# Shaping a nanobody against ribosomal protein L7ae

The target is the 50S ribosomal protein L7ae from a Bacillota bacterium, a member of a family of RNA-binding proteins.

Target sequence: MNKLITILGFAQKAGKIASGETATEQVINRKKACLVLVALDASAGTSAKFMELCLKNNIPVFNAGLKLELGNAIGRSPRSCIAFLDNGFARAAIEALKATTEV

The binder is a 124-residue nanobody, and its starting sequence is: QVQLQESGGGLVQAGGSLRLSCTVSGRTSSNYWLGWFRQAAGKGREFVAAMRWSDGSAYHTDSVKGRFTISKDSAKNTMYLQMNSLKPEDTAVYYCAHLGGVAGFNFARFYDNWGQGTQVTVSS

Predicted starting complex, target first:
Amino acid sequence: MNKLITILGFAQKAGKIASGETATEQVINRKKACLVLVALDASAGTSAKFMELCLKNNIPVFNAGLKLELGNAIGRSPRSCIAFLDNGFARAAIEALKATTEV
Amino acid sequence: QVQLQESGGGLVQAGGSLRLSCTVSGRTSSNYWLGWFRQAAGKGREFVAAMRWSDGSAYHTDSVKGRFTISKDSAKNTMYLQMNSLKPEDTAVYYCAHLGGVAGFNFARFYDNWGQGTQVTVSS
């Protein structure tokens, strides 16, 4: 969804994104993550790891975007996971994801 | 459009087992999640387990891992929750819920359709 890509770009420019497995895990454990995205094409092991971490830490976790799309949105190589560090950007991302969810 | 009907609740002694069923009708998509939530008296709805319907990927909250297992029978459009080694703290109304799309499966507020709930009471 183009809105999600735009929000990712703005959040990255504002310094409110952590990306990649190590950084994302750290912000989840430090309770700084407001929302986590796990790429649709992330490995089963990576997906399970971050779904479990977010469950344990009561963080919303969404399966959304391809690794290439997520990486491109923040000006980086492909990313299997991304964390929003700001509630405002996280709420906007959630609304964008809900708006693209249709039957 | 999606309708959910739970069954299988009841009274059971601690250490016992129950199997909950959730039958889905009116389906409109193949890409959805079904979840189990529970609500004890005076508390909010707590995530228990969820499954991505397309591939059967399942996740359970820590307090029920090893005791509860979510499963499905695609031919019957039915999701199950097998509850073993039941404890008094498992006493709650159990709800089946549908989530269409990519929203977070681990929070009740993202689910778009809910069953009526079935009471599970575990006596000591």

The site on the target runs along a helix bearing Met51, Glu52, Cys54 and Leu55, through a loop (Asn58 to Pro60) and into a strand (Val61 to Asn63). A second helix adds Ile94, Leu97 and Lys98. Residues are numbered sequentially along each chain, without an antibody scheme.

All structures and binding outcomes here are computed, and none has been tested in a lab. Each design makes one replacement in the reference, meaning the best binder so far.

## 1. Asn106→His

Asn106, in the binder's CDR3 loop, hydrogen-bonds to the backbone of target Ile59. Where does Asn106→His land relative to the reference?

Above it, in the prediction. Histidine keeps that bond, adds another to the backbone of target Cys54, and packs against Cys54 and Leu55. Its polar ring probably bridges helix and loop better than the smaller amide, even though binder Lys65 now sits near the like-charged target Lys56. This design becomes the reference.

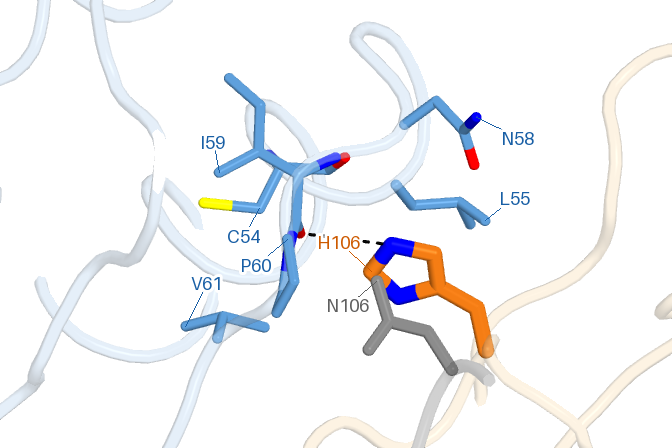
Asn106→His beside target Cys54, Leu55 and Ile59, with the old side chain gray, the new one orange and target residues blue. Each close-up shows one of several predicted models, with close polar atoms joined by dashes; some don't hold up in repeat predictions, and the text doesn't count them.

## 2. Arg109→Leu

Arg109 in CDR3 only grazes target Pro60. Does Arg109→Leu cost us anything in binding?

Yes, the model expects some binding to be lost. Leucine makes no lasting contact with the target, and the loss of so light a touch does not readily explain the drop. Arg109 stays.

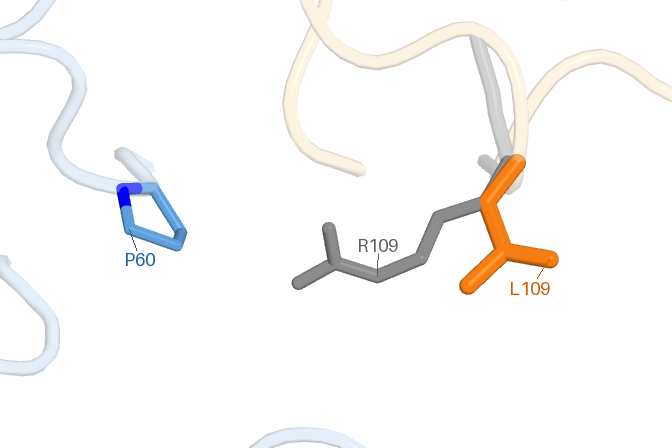
Arg109→Leu near target Pro60.

## 3. Phe107→Val

Phe107 in CDR3 rests against the target's loop at Asn58, Ile59 and Pro60. Is the binder improved by Phe107→Val?

It appears not; predicted binding worsens sharply. Valine has no stable hold on the target, and binder His106 stops packing against Cys54, although binder Tyr59 picks up target Ala48. Valine is probably too short to reach the loop.

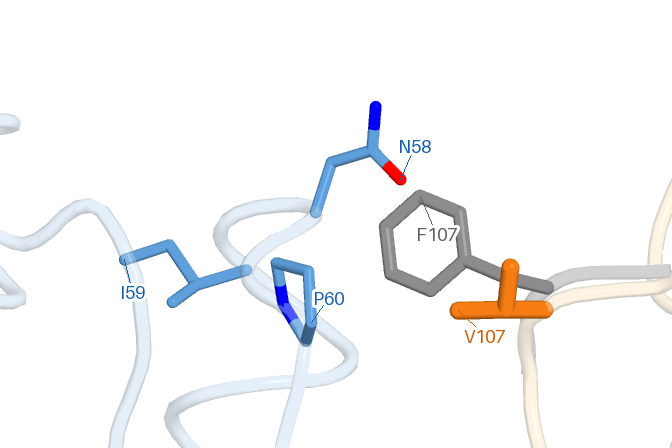
Phe107→Val beside target Asn58, Ile59 and Pro60.

## 4. His106→Tyr

His106 bonds to the target backbone at Cys54 and Ile59 and packs against Cys54 and Leu55. If His106→Tyr were built, would it beat the reference?

Probably not; it is predicted to fall far short. The model cannot settle on a placement for this binder. Tyrosine is longer and lacks histidine's ring nitrogens, so it plausibly neither fits the space nor reproduces the bonds.

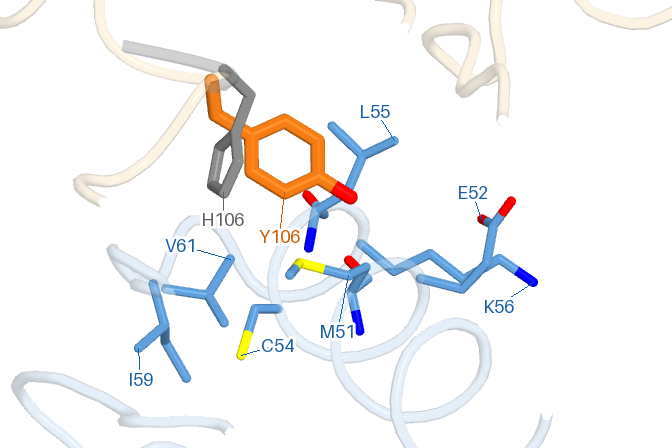
His106→Tyr laid onto the earlier design's pose, near target Cys54, Leu55 and Ile59.

## 5. Ala58→Gln

Ala58, in the binder's CDR2, just brushes target Glu52. Does Ala58→Gln sacrifice binding strength?

No, predicted strength is about the same. Glutamine finds no consistent partner, and binder Ala103 no longer packs against target Phe62. Position 58 seems to lie at the margin of the interface. With nothing gained, the reference keeps alanine.

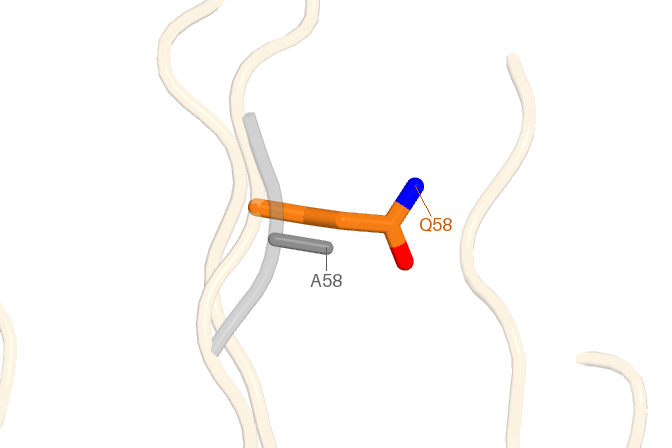
Ala58→Gln, with no target residue close enough to be drawn.

## 6. Trp33→Tyr

Trp33 in CDR1 makes only glancing contact with target Met51. Does Trp33→Tyr leave the target bound more firmly?

No, much less firmly, according to the model. Tyrosine skims Met51 and Asn63, while two CDR3 contacts disappear: Phe105 with target Leu55, and His106's packing with target Cys54. This suggests that the large tryptophan ring supports CDR3 from behind.

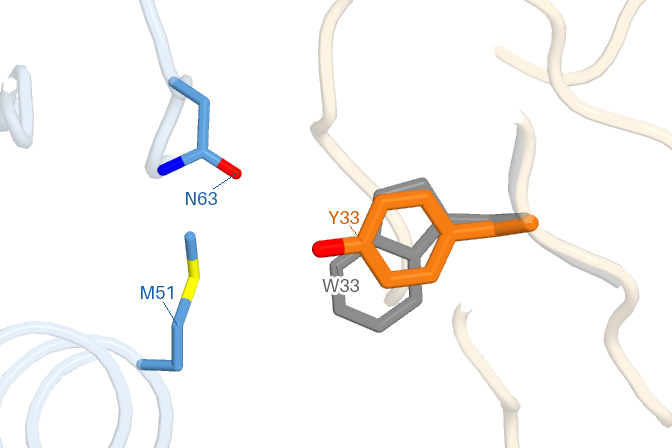
Trp33→Tyr near target Met51 and Asn63.

## 7. Gly104→Phe

Gly104 in CDR3 lies lightly against the target's strand at Val61 and Phe62. Where does Gly104→Phe land relative to the reference?

Far below it, in the prediction, and no reliable binding arrangement emerges. With the binder's backbone passing so close to the strand, there is probably no room for a bulky ring.

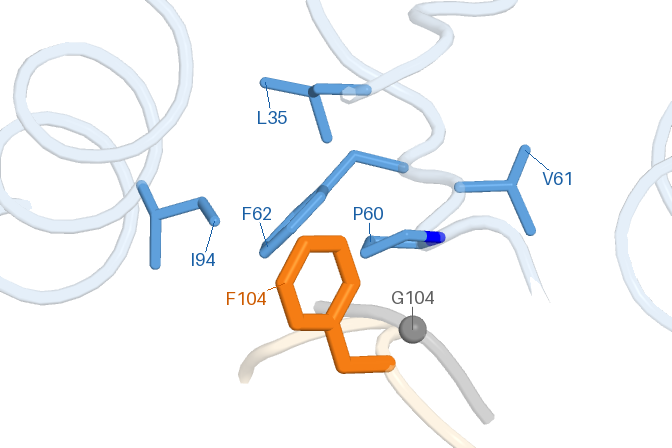
Gly104→Phe near target Pro60, Val61, Phe62 and Ile94.

## 8. Arg109→Asn

Back at Arg109, with its faint touch on target Pro60, does Arg109→Asn cost us anything?

Yes, predicted binding drops. Asparagine, like leucine, has no regular contact with the target. Since a polar and a greasy replacement both fall behind, arginine's length or charge may matter, though the contacts do not show how.

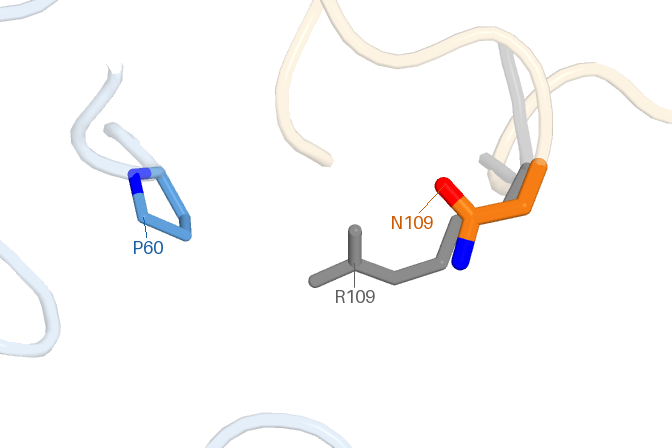
Arg109→Asn near target Pro60.

## 9. Phe107→Asp

The binder's Phe107 covers target Asn58, Ile59 and Pro60. Is the design improved by Phe107→Asp?

It appears not; computed binding is much worse, and the model finds no convincing way to dock it. Aspartate is short and charged, so it probably gives up the ring's packing while being costly to strip of water against this largely nonpolar patch.

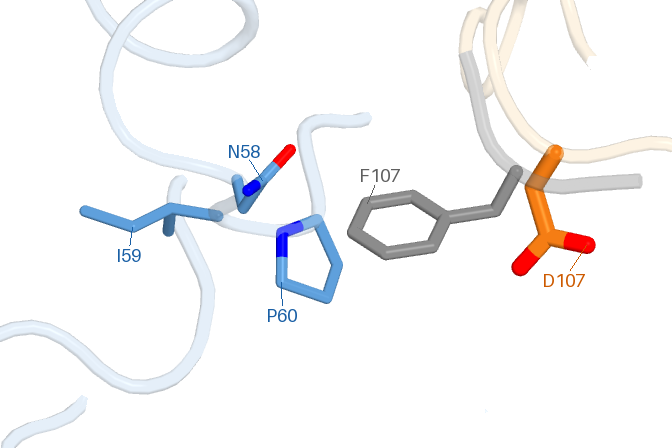
Phe107→Asp beside target Asn58, Ile59 and Pro60.

## 10. Gly104→Ser

Gly104 has no side chain and only just meets target Val61 and Phe62. If Gly104→Ser were built, would it beat the reference?

Most likely yes, the model says. Serine forms two hydrogen bonds to the backbone of Val61, one from its own backbone and one from its hydroxyl, and it packs against Phe62. Binder Phe105 gives up its contact with Val61. Serine seems small enough to fit while satisfying the strand's exposed polar edge. The new reference carries both Ser104 and His106.

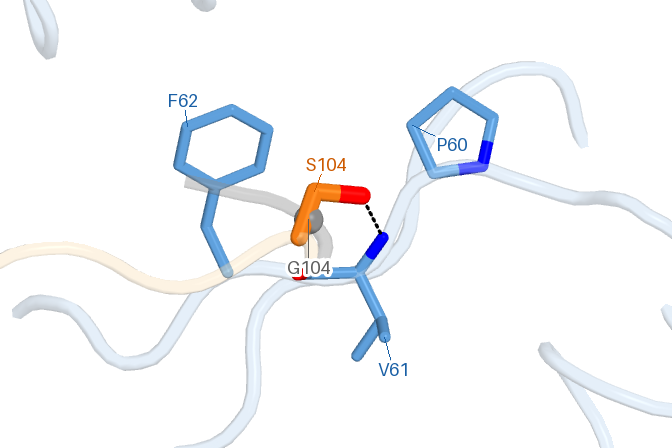
Gly104→Ser beside target Pro60, Val61 and Phe62.

## 11. His106→Tyr alongside Ser104

In this reference, His106 still bonds to target Cys54 and Ile59 and leans on Cys54 and Leu55. Does His106→Tyr sacrifice binding strength here?

Yes, a great deal of predicted strength goes. Once more the binder has no dependable placement, so serine at 104 does not appear to make tyrosine any easier to accommodate.

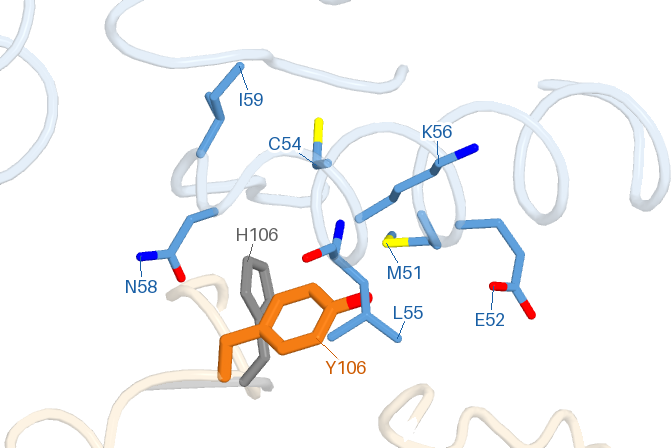
His106→Tyr laid onto the earlier design's pose, near target Cys54, Leu55 and Ile59.

## 12. Phe105→Val

Phe105 in CDR3 presses against Met51 and Leu55 on the target's helix. Does Phe105→Val leave the target bound more firmly?

No, far less firmly by the computation, which yields no trustworthy pose. Valine is hydrophobic too, but probably leaves much of the space beside these two side chains unfilled.

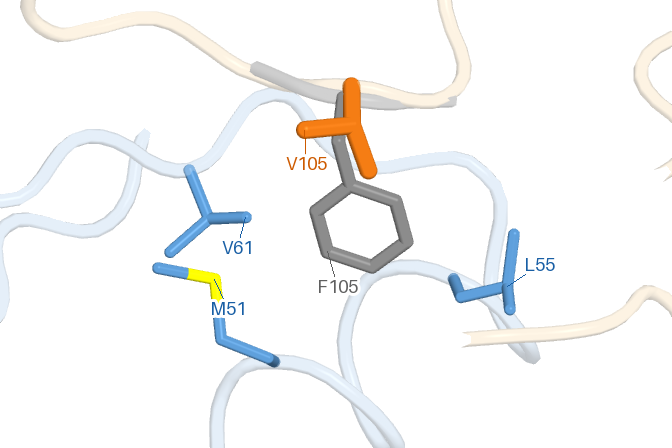
Phe105→Val near target Met51, Leu55 and Val61.

## 13. Phe110→Leu

Phe110 in CDR3 packs against target Phe62, Ile94 and Lys98, spanning the strand and the second helix. Where does Phe110→Leu land relative to the reference?

Far below it, the model predicts. Leucine retains only a slight touch on Phe62. It likely takes the reach and flat face of an aromatic ring to cover all three residues.

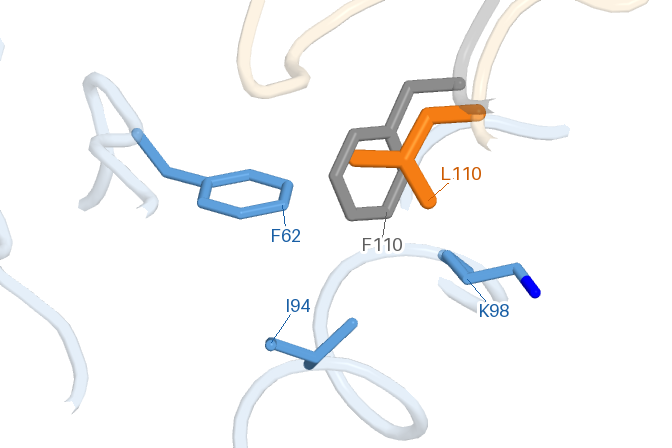
Phe110→Leu near target Phe62, Ile94 and Lys98.

## 14. Phe105→Trp

The binder's Phe105 sits against target Met51 and Leu55. Does Phe105→Trp cost us anything?

Yes, the predicted loss is large. Tryptophan packs against the same two residues, so the contacts alone do not explain it. Taken with valine, the result suggests a space closely matched to phenylalanine in size and shape.

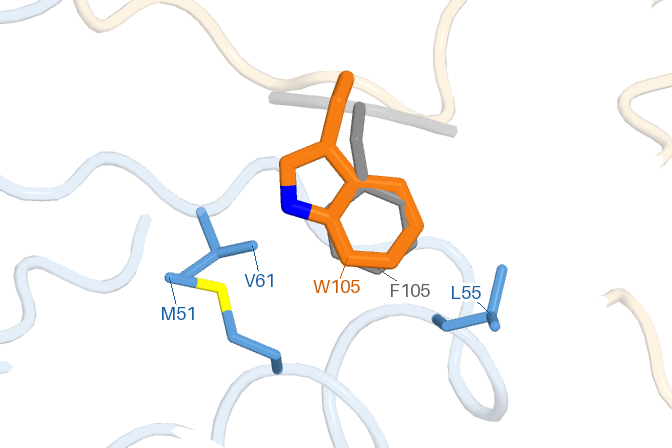
Phe105→Trp near target Met51, Leu55 and Val61.

## 15. Phe107→Leu

Phe107 continues to lie across target Asn58, Ile59 and Pro60. Is the binder improved by Phe107→Leu?

It appears not; predicted binding hardly changes. Leucine packs against Pro60 alone, which valine failed to do. A nonpolar side chain long enough to reach the proline may therefore be all this position needs. The reference keeps phenylalanine.

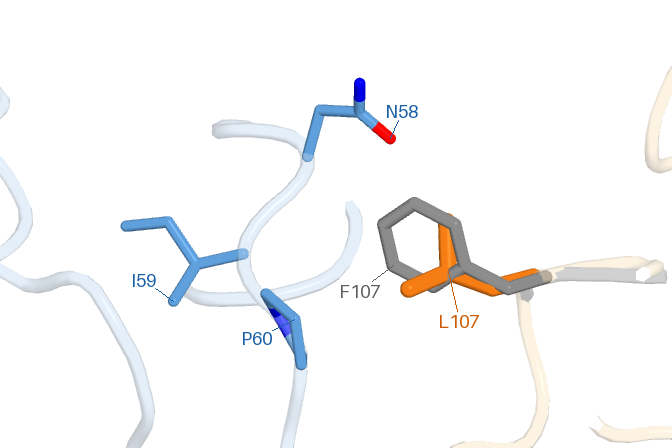
Phe107→Leu beside target Asn58, Ile59 and Pro60.

## 16. Ser104→Val

Ser104 bonds to the backbone of target Val61 and rests against Phe62. If Ser104→Val were built, would it beat the reference?

Probably not; it is expected to fall far short. Valine packs against Pro60 and Phe62, but both hydrogen bonds vanish, and binder Phe110 loses its packing with Phe62. Valine has no hydroxyl, and its branched side chain probably holds CDR3 away from the strand.

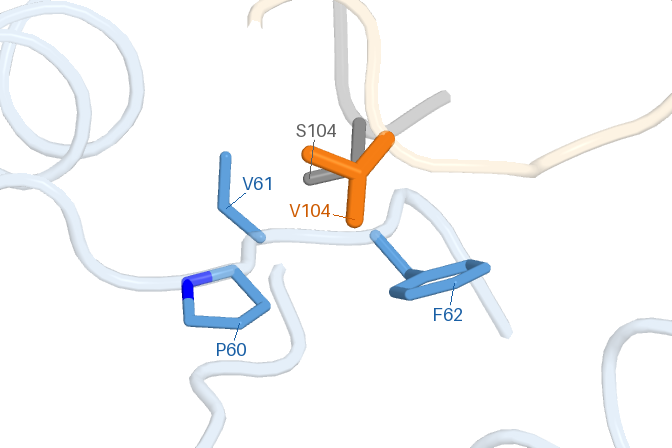
Ser104→Val beside target Pro60, Val61 and Phe62.

## The final design

The best binder is design 10, combining Asn106→His and Gly104→Ser. It is predicted to bind far better than the starting nanobody, though confidence in its modelled interface is only moderate.

Final sequence: QVQLQESGGGLVQAGGSLRLSCTVSGRTSSNYWLGWFRQAAGKGREFVAAMRWSDGSAYHTDSVKGRFTISKDSAKNTMYLQMNSLKPEDTAVYYCAHLGGVASFHFARFYDNWGQGTQVTVSS

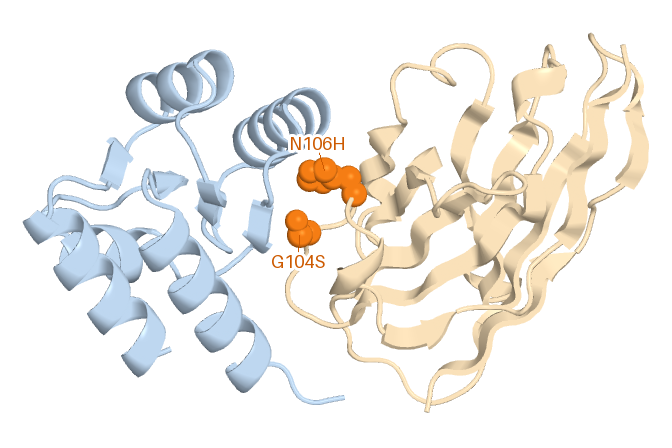
The final complex, with the target pale blue, the binder pale orange and the side chains that differ from the start as orange spheres.

## What this target wants

The predictions favor a CDR3 that hydrogen-bonds to the target's exposed backbone and covers the nonpolar patches around it. Binder position 104 does best with a small serine bonded to target Val61, and 106 with a histidine linking target Cys54 and Ile59. The backbone of binder Ala103 adds a bond to target Phe62.

For packing, they favor phenylalanine at 105, against target Met51 and Leu55, and at 110, against Phe62, Ile94 and Lys98. Position 107 accepts phenylalanine or leucine over target Pro60. Trp33 and Arg109 are worth keeping despite their minimal contact, while 58 tolerates glutamine.

Outside CDR3, binder Phe47 packs against target Leu55, Tyr59 lies against Met51 and Glu52, Arg52 bonds to Asn63, and Lys65 forms a salt bridge with Glu52. None of these four binder positions is varied here, so their importance is untested.

The predictions argue against bulky or branched side chains at 104, tyrosine at 106, either shrinking or enlarging 105, short or acidic residues at 107, and giving up the ring at 110.